Client: The target is the transcriptional repressor TraM from Agrobacterium fabrum: MESEDATLTKKVELRPLVGLTRGLHPADLEKLTIDAIRAHRRLVEKADELFQALPESYKSGKEVGGPQHLCYIEASIEMHAQMSAVSTLISILGYIPNATVN

The starting antibody Fv is: VH: EVQLLESGGGLVQPGGSLRLSCAASGFTISRYFMSWVRQAPGKGLEWVSSIHRHPFDIYYADSVKGRFTISRDNSKNTLYLQMNSLRAEDTAVYYCARTPFYWYEDDDDEDVWGQGTTVTVSS VL: QAVLTQPASLSASPGASASLTCTLRSGINVGVYYIYWYQQKPGSPPQYLLRYSSDSNKQQGSGVPSRFSGSKDASANAGILLISGLQSEDEADYYCMILYNPVLVFGGGTKLTVL

This is the structural model for those sequences.
């Protein structure tokens, strides 16, 4: 768990995204940012599904390791990495775009 | 209807412990971001702790870190706050809330707040 | 330095407008945050009013009258809650909040008095 104070662990920024998006038309940057938000939502659902499929001993932390547990951990890593991408893209864009799907 | 109902508040001496409960109805807490927010007498709102849909994403305010533990029991649709090593400054009304968690916000659901439960820490 | 600063009190007449400000700490850009607003009456829990990012990206709470609206003043680095056509029942404490990931941060609150 992370503290919110000055000793808070730095967020992982995806600095290459700054270079990759340099010079993009604002509409294209907004599209990329909306797509990144939607991808993060899907990754949250994927990680949740994999967590719920774990045996209770794994959910409680009494057991660790093995292929099923690693699959959940990998999905969680992907989800958190995507969150960093979303944060970076919103900072480049300068506002939170409307990502409502329906 | 969507409701949150807190319980477990009371009078306790400094150094004591209390466990707050928040029973949810009308929605499934395992699918939502849940928070505890407190309000000291005559003061403003202070975030205490939040738990994501997964137990690995739990966060605490610095003022309570190491003393308080948020948890949930999905089978009872209930959120908990275990409060240990209580101090006078922990005296407050404690609200359970379904709050946004991501700053980019999924706009399908509004915040839901309980009525609060009062914790008084005094000798 | 507080992350969110609100004036402690504000007074306005019935039928007038009140503009409640929520100023973010220097270095935290109001542009990339939703500003959430809550109303609290004595003895009651806070109630969600609205959130505002931009005119094209905002949400009014269910049952919240349209005379409540949000905006931002970028030059002041502040979110704004505008209450027009003030009524006596609008007398309450008003809190702003941002998701300063991974935490929720509340302002100190403004007590609105309707004279």

Consultant: Every structure and outcome here is a computed prediction, with no laboratory measurement behind it.

Client: I number each chain sequentially, marking heavy and light residues H: and L: and leaving TraM's unprefixed. Is a mutant with H:Tyr102 to Phe, H:Tyr104 to Trp and H:Glu110 to Met predicted to bind worse?

Consultant: H:Tyr102 touches His40, Val44 and Met83; H:Tyr104 meets Ile37 and Val86 and hydrogen-bonds to His40; H:Glu110 has no steady contact. Yes, slightly worse, so the start remains the lead. Both new rings reach more nonpolar surface, but the pose shifts and the His40 hydrogen bond goes, which may outweigh that.

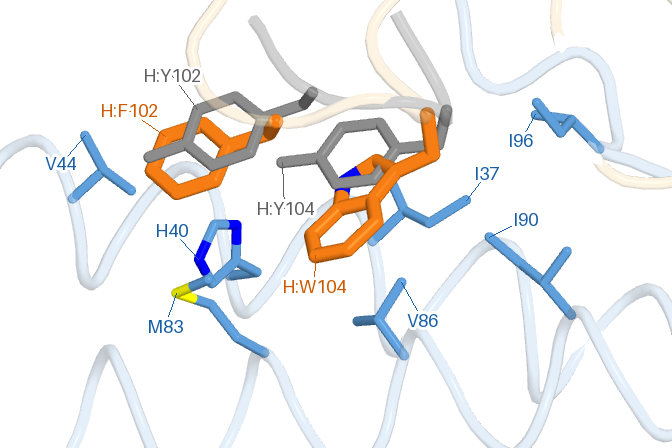
H:Tyr104 to Trp and H:Tyr102 to Phe near His40 and Met83, with old side chains gray, new ones orange and TraM residues blue. Each close-up shows one of several predicted models, with close polar atoms joined by dashes; some don't hold up in repeat predictions, and the text doesn't count them.

Client: Tell me if H:Arg31 to Lys, H:Trp103 to Asp and L:Tyr100 to His compromise binding.

Consultant: Only H:Trp103 has steady contacts beforehand: Met83, Val86, Ser87 and Ile90. Predicted binding strengthens slightly, making this the current lead. In a shifted pose, H:Asp103 forms a salt bridge with Lys11 and a hydrogen bond with Ser87, while L:His100 meets Leu8 and Lys11. Together these may repay the lost tryptophan packing.

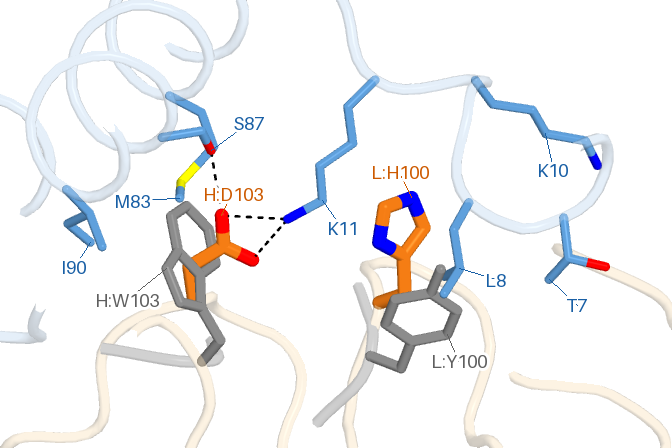
H:Trp103 to Asp and L:Tyr100 to His, with Leu8, Lys11 and Ser87.

Client: Do H:His54 to Tyr and H:Phe56 to His make the association less stable?

Consultant: Both originals touch Phe51, and H:His54 also meets Ala47 and hydrogen-bonds to Tyr72. Yes, modelled stability drops. H:Tyr54 moves to Val44, and H:His56 bonds to Lys59's backbone. The binder shifts, losing salt bridges to Glu45 and Lys11, a plausible cost.

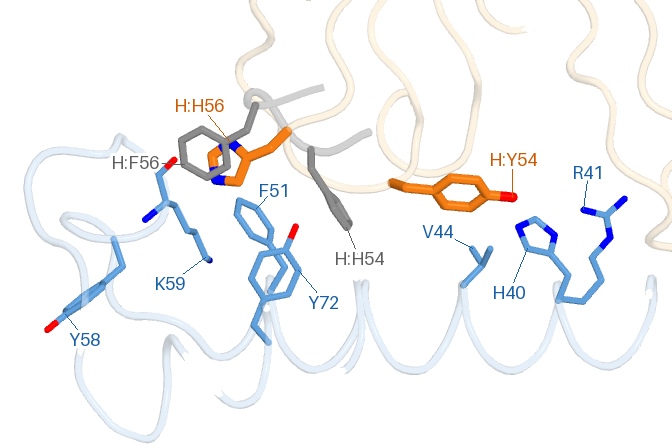
H:Phe56 to His and H:His54 to Tyr, with Val44, Phe51 and Tyr72.

Client: Is H:Tyr104 to Trp alone likely to strengthen binding?

Consultant: The tyrosine now contacts Ile37, His40, Arg41, Met83 and Val86. No, it is predicted to be neutral, and is not kept. Tryptophan reaches Ile90 and still hydrogen-bonds to His40, but losing those same salt bridges may cancel the gain.

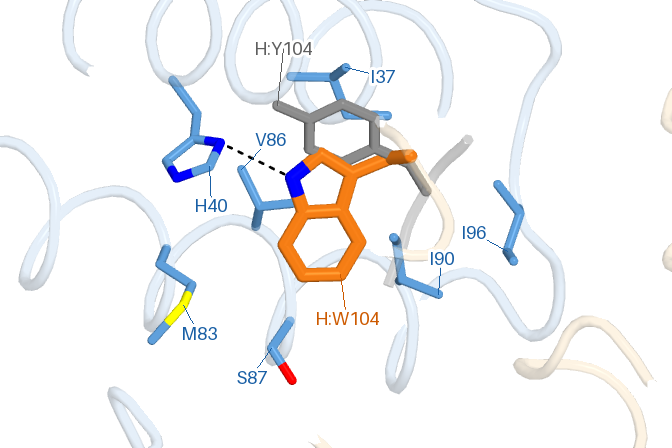
H:Tyr104 to Trp among Ile37, His40 and Ile90.

Client: Describe the change in predicted affinity from H:Pro55 to Gln, H:Tyr104 to Trp and L:Leu99 to Val.

Consultant: H:Pro55 rests on Phe51, H:Tyr104 sits as before, and L:Leu99 has no steady contact. Predicted affinity rises, and all three carry forward. H:Trp104 adds Ile90, the other two make no lasting contact, and L:Ser53 gains a hydrogen bond to Ile96's backbone. Since tryptophan alone is neutral, its companions apparently matter, though how is unclear.

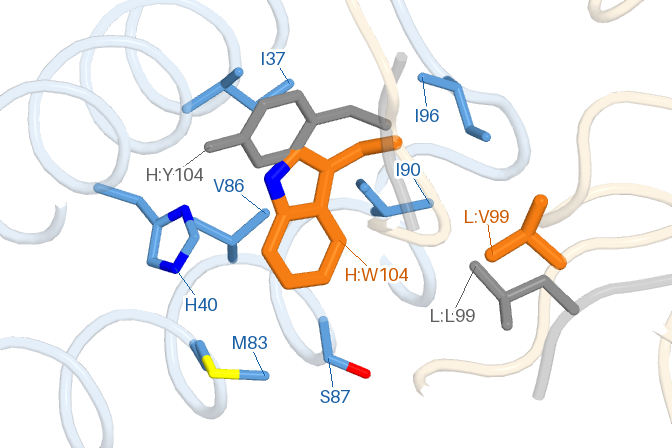
H:Tyr104 to Trp and L:Leu99 to Val, with Met83, Val86 and Ile90.

Client: Is H:Tyr102 to Phe a help, a hindrance or neither?

Consultant: The tyrosine lies against His40, Val44 and Met83. Neither, by prediction, so it stays. Phenylalanine keeps those neighbours, suggesting the hydroxyl adds little.

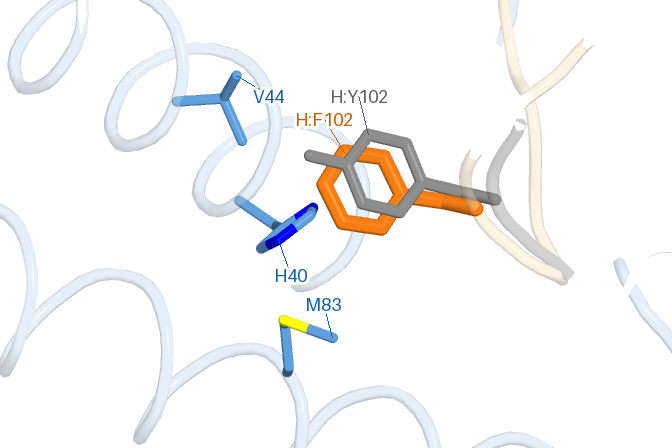
H:Tyr102 to Phe beside His40, Val44 and Met83.

Client: Does the mutant with H:His54 to Asp and H:Trp104 to Phe bind worse than the current lead?

Consultant: H:His54 touches Asp48, and H:Trp104 spans Ile37, His40, Met83, Val86 and Ile90. Yes, it is predicted to be worse. The smaller ring loses Ile37, and H:Asp54 settles by Phe51 and Tyr72 as the pose moves. Repulsion from Asp48 could contribute, but neither substitution is isolated.

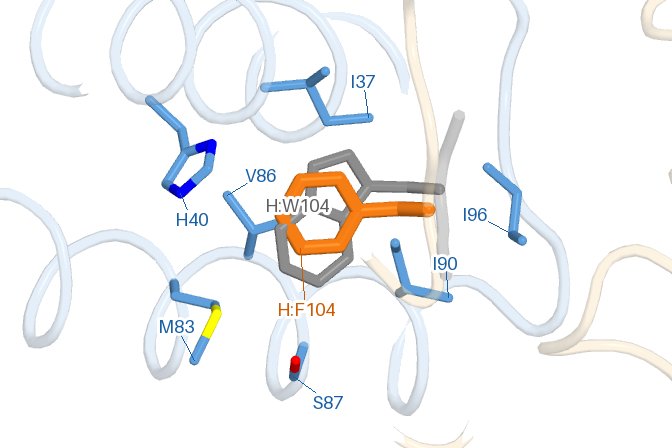
H:Trp104 to Phe, with Ile37, His40 and Val86.

Client: Tell me whether H:Gln55 to His, L:Val32 to Tyr and L:Tyr34 to Met compromise binding.

Consultant: H:Gln55 has no steady partner, L:Val32 touches Ile90, and L:Tyr34 rests on Ile96. Yes, predicted binding suffers. H:His55 bonds to Lys59's backbone, L:Tyr32 trades Ile90 for Ser91 and Gly94, and L:Met34 only grazes Ile96. Poorer packing on these isoleucines may be responsible, alongside a shifted pose.

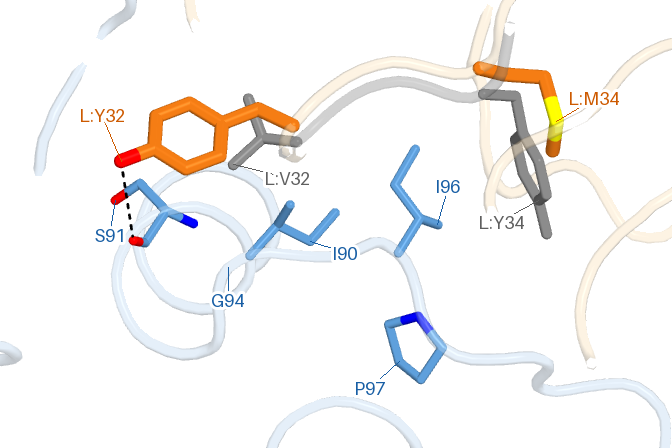
L:Val32 to Tyr and L:Tyr34 to Met near Ile90, Ser91 and Ile96.

Client: Do H:Phe56 to Thr, H:Trp104 to Phe and H:Asp106 to Glu destabilize the association?

Consultant: H:Phe56 meets Phe51, H:Trp104 covers its largely nonpolar patch, and H:Asp106 touches Ile37 and Ala99 and pairs with Arg41. No, computed stability is about the same, and the lead stands. Positions H:56 and H:106 largely disengage, while H:Phe104 swaps Ile37 for Ile96. New contacts from H:Glu105 to Ile37 and His40 may compensate.

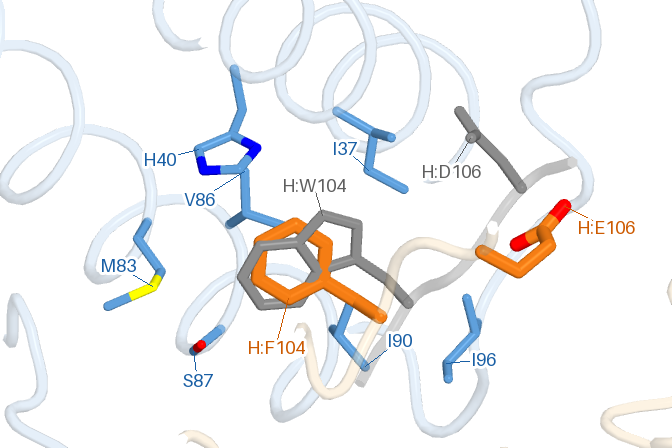
H:Trp104 to Phe and H:Asp106 to Glu, with Ile37, His40 and Ile96.

Client: Are H:Ile58 to Thr and H:Asp107 to Ser likely to strengthen binding?

Consultant: Neither original consistently touches TraM. Yes, stronger binding is expected, and this becomes the current lead. H:Ser107 just brushes Arg41, while H:His54 gains Met79 and H:Gln55 bonds to Ser76. However, H:Arg53 loses Glu45 and approaches the similarly charged Arg41, so the contacts offer no clear explanation.

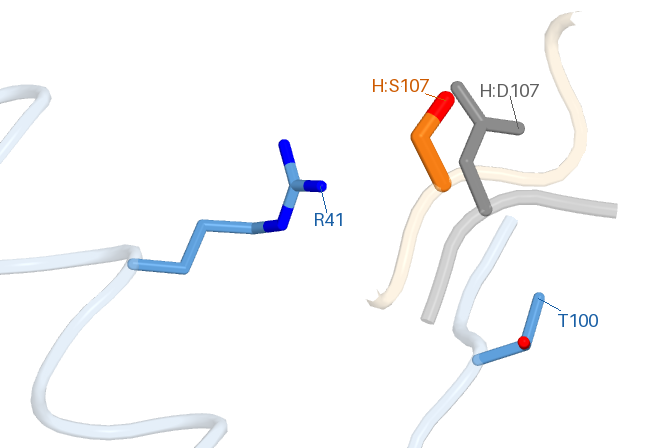
H:Asp107 to Ser near Arg41 and Thr100.

Client: How does predicted affinity change with H:Ile29 to Phe?

Consultant: This CDR-H1 isoleucine makes no steady target contact. Predicted affinity rises, and the substitution is kept. Phenylalanine makes none either, and the recent Met79 and Ser76 contacts disappear. It might support the loop from within, but the interface doesn't explain the gain.

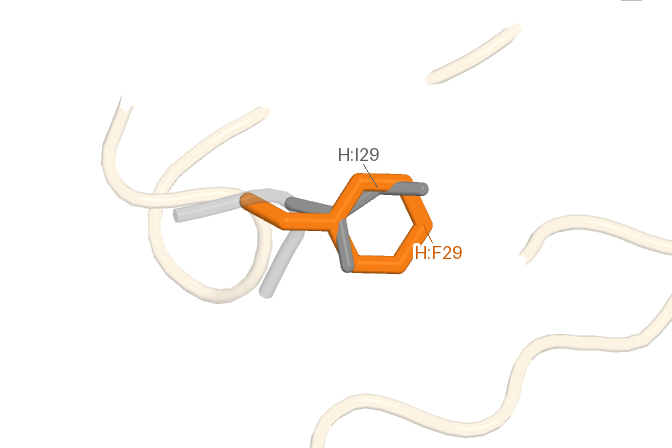
H:Ile29 to Phe, with no TraM residue close enough to draw.

Client: What is your verdict on L:Ser53 to Met: help, hindrance or neither?

Consultant: The serine hydrogen-bonds to Ile96's backbone. A predicted hindrance. Methionine lies against Tyr95 and Ile96 but has no hydroxyl, and the added packing apparently cannot replace that bond.

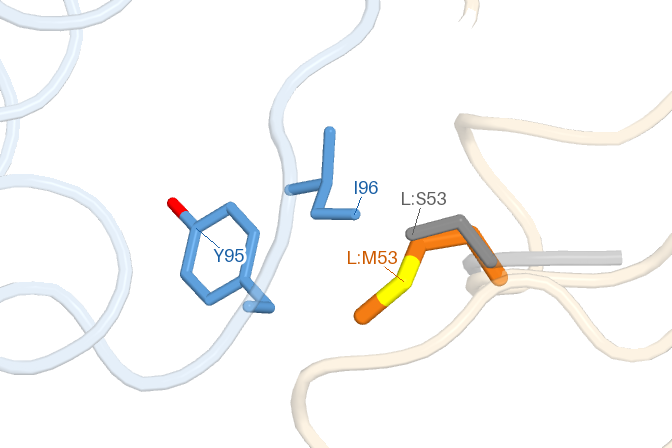
L:Ser53 to Met beside Tyr95 and Ile96.

Client: Is the mutant with H:Gln55 to Tyr, H:Phe56 to Gln and L:Val32 to Met a worse binder?

Consultant: H:Gln55 skims Phe51; H:Phe56 contacts Phe51, Lys59 and Ser60; L:Val32 meets Ile90. No, it is predicted to be equivalent, and the lead is unchanged. H:Tyr55 finds no steady partner, H:Gln56 hydrogen-bonds to Tyr72, and L:Met32 keeps Ile90 while adding Ser91, perhaps an even exchange.

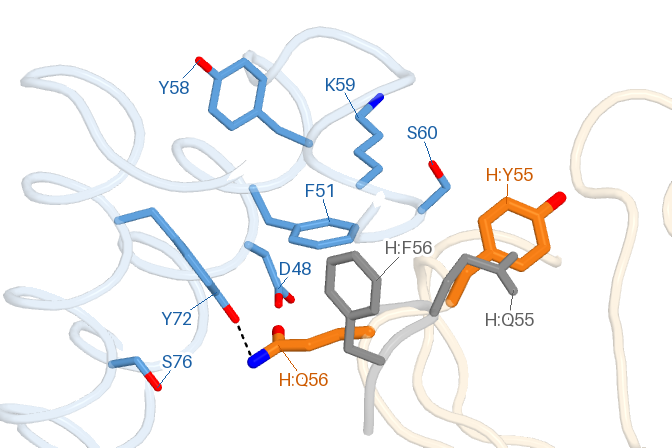
H:Phe56 to Gln and H:Gln55 to Tyr, with Phe51, Lys59 and Tyr72.

Client: Tell me if H:Tyr102 to Phe compromises binding in this lead.

Consultant: The tyrosine still touches His40, Val44 and Met83. No, predicted binding is intact but no better, so tyrosine remains. Phenylalanine preserves that packing, again suggesting the ring is what counts.

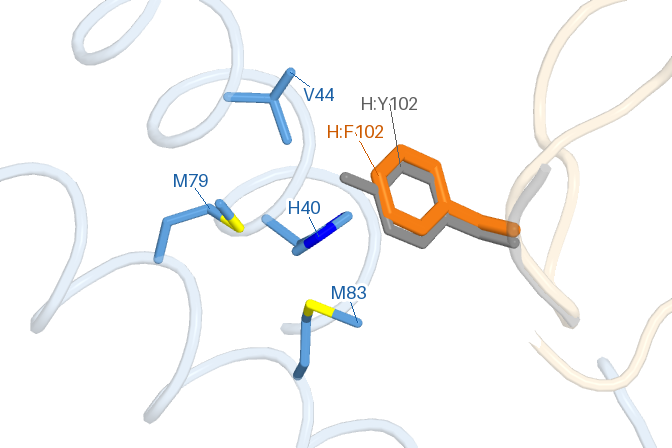
H:Tyr102 to Phe among His40, Val44, Met79 and Met83.

Client: Do H:Tyr102 to Ile, H:Trp104 to Ile and L:Val32 to Phe make the complex less stable?

Consultant: H:Tyr102 and L:Val32 sit as before; H:Trp104 covers Ile37, Met83, Val86, Ser87 and Ile90 and hydrogen-bonds to His40. Yes, the modelled complex is far less stable. H:Ile102 keeps only Met83, and H:Ile104 loses His40, Ser87 and Ile90, although L:Phe32 adds Ser91 and Gly94. The Lys11 salt bridge also goes. Branched side chains probably cannot cover these helices as broad rings do, though individual effects are unresolved.

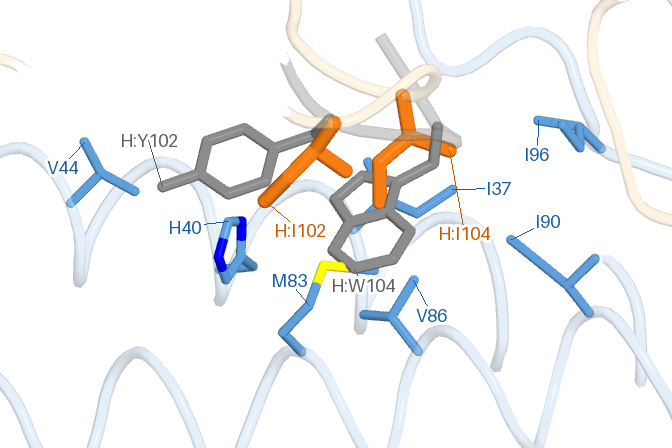
H:Trp104 to Ile and H:Tyr102 to Ile, with His40, Val44 and Met83.

Client: Is H:Trp104 to Glu likely to strengthen binding?

Consultant: The tryptophan spans the helices bearing Ile37 and Val86. No, predicted binding is far weaker. Glutamate merely brushes Val44, the pose shifts, H:Tyr102 loses His40 and Val44, and H:Asp103 loses Lys11. This nonpolar patch probably cannot accommodate a charge in place of a large ring.

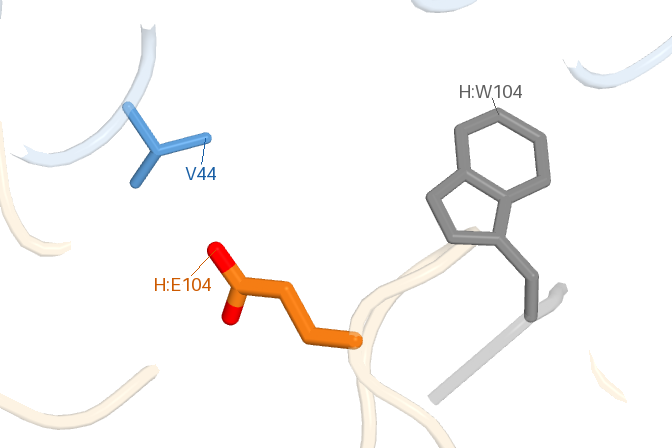
H:Trp104 to Glu near Val44, with the old binder laid onto the new pose.

Client: Which design comes out best overall?

Consultant: The lead that acquires H:Phe29, predicted to bind far better than the start. It also carries H:Lys31, H:Gln55, H:Thr58, H:Asp103, H:Trp104, H:Ser107, L:Val99 and L:His100: VH: EVQLLESGGGLVQPGGSLRLSCAASGFTFSKYFMSWVRQAPGKGLEWVSSIHRHQFDTYYADSVKGRFTISRDNSKNTLYLQMNSLRAEDTAVYYCARTPFYDWEDSDDEDVWGQGTTVTVSS VL: QAVLTQPASLSASPGASASLTCTLRSGINVGVYYIYWYQQKPGSPPQYLLRYSSDSNKQQGSGVPSRFSGSKDASANAGILLISGLQSEDEADYYCMIVHNPVLVFGGGTKLTVL

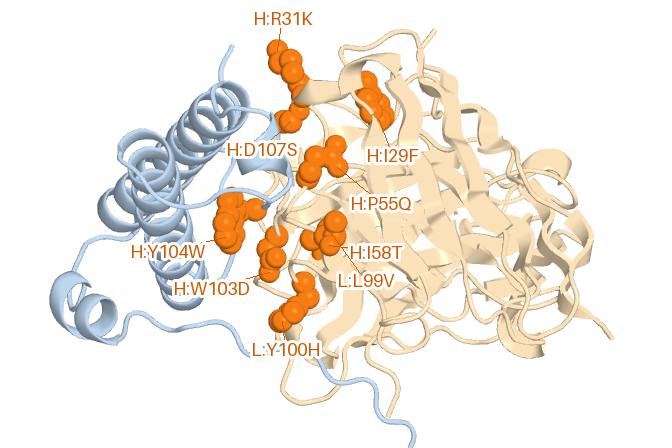
The whole final complex, with TraM pale blue, the binder pale orange and side chains differing from the start as orange spheres.

Client: What does TraM want from a binder?

Consultant: The predictions favor aromatic rings in CDR-H3: tyrosine or phenylalanine at H:102 against His40, Val44 and Met83, and tryptophan at H:104 across Ile37, Val86 and Ile90, although smaller rings serve there in some backgrounds. Around them, the best design pairs H:Asp103 with Lys11, H:Asp106 with Arg41 and H:Arg53 with Asp48, and sets H:His54 and H:Phe56 against Phe51. Its light chain supplies nonpolar packing from L:Val32 and L:Tyr34, a small hydrogen-bonding serine at L:53, and L:His100 against Leu8 and Lys11. H:Phe29 is favored despite lacking steady contact.

The predictions argue against an acid at H:104 and methionine at L:53. Less certainly, because the substitutions come in groups, they also disfavor isoleucines in place of the central rings and replacing H:His54 or L:Tyr34.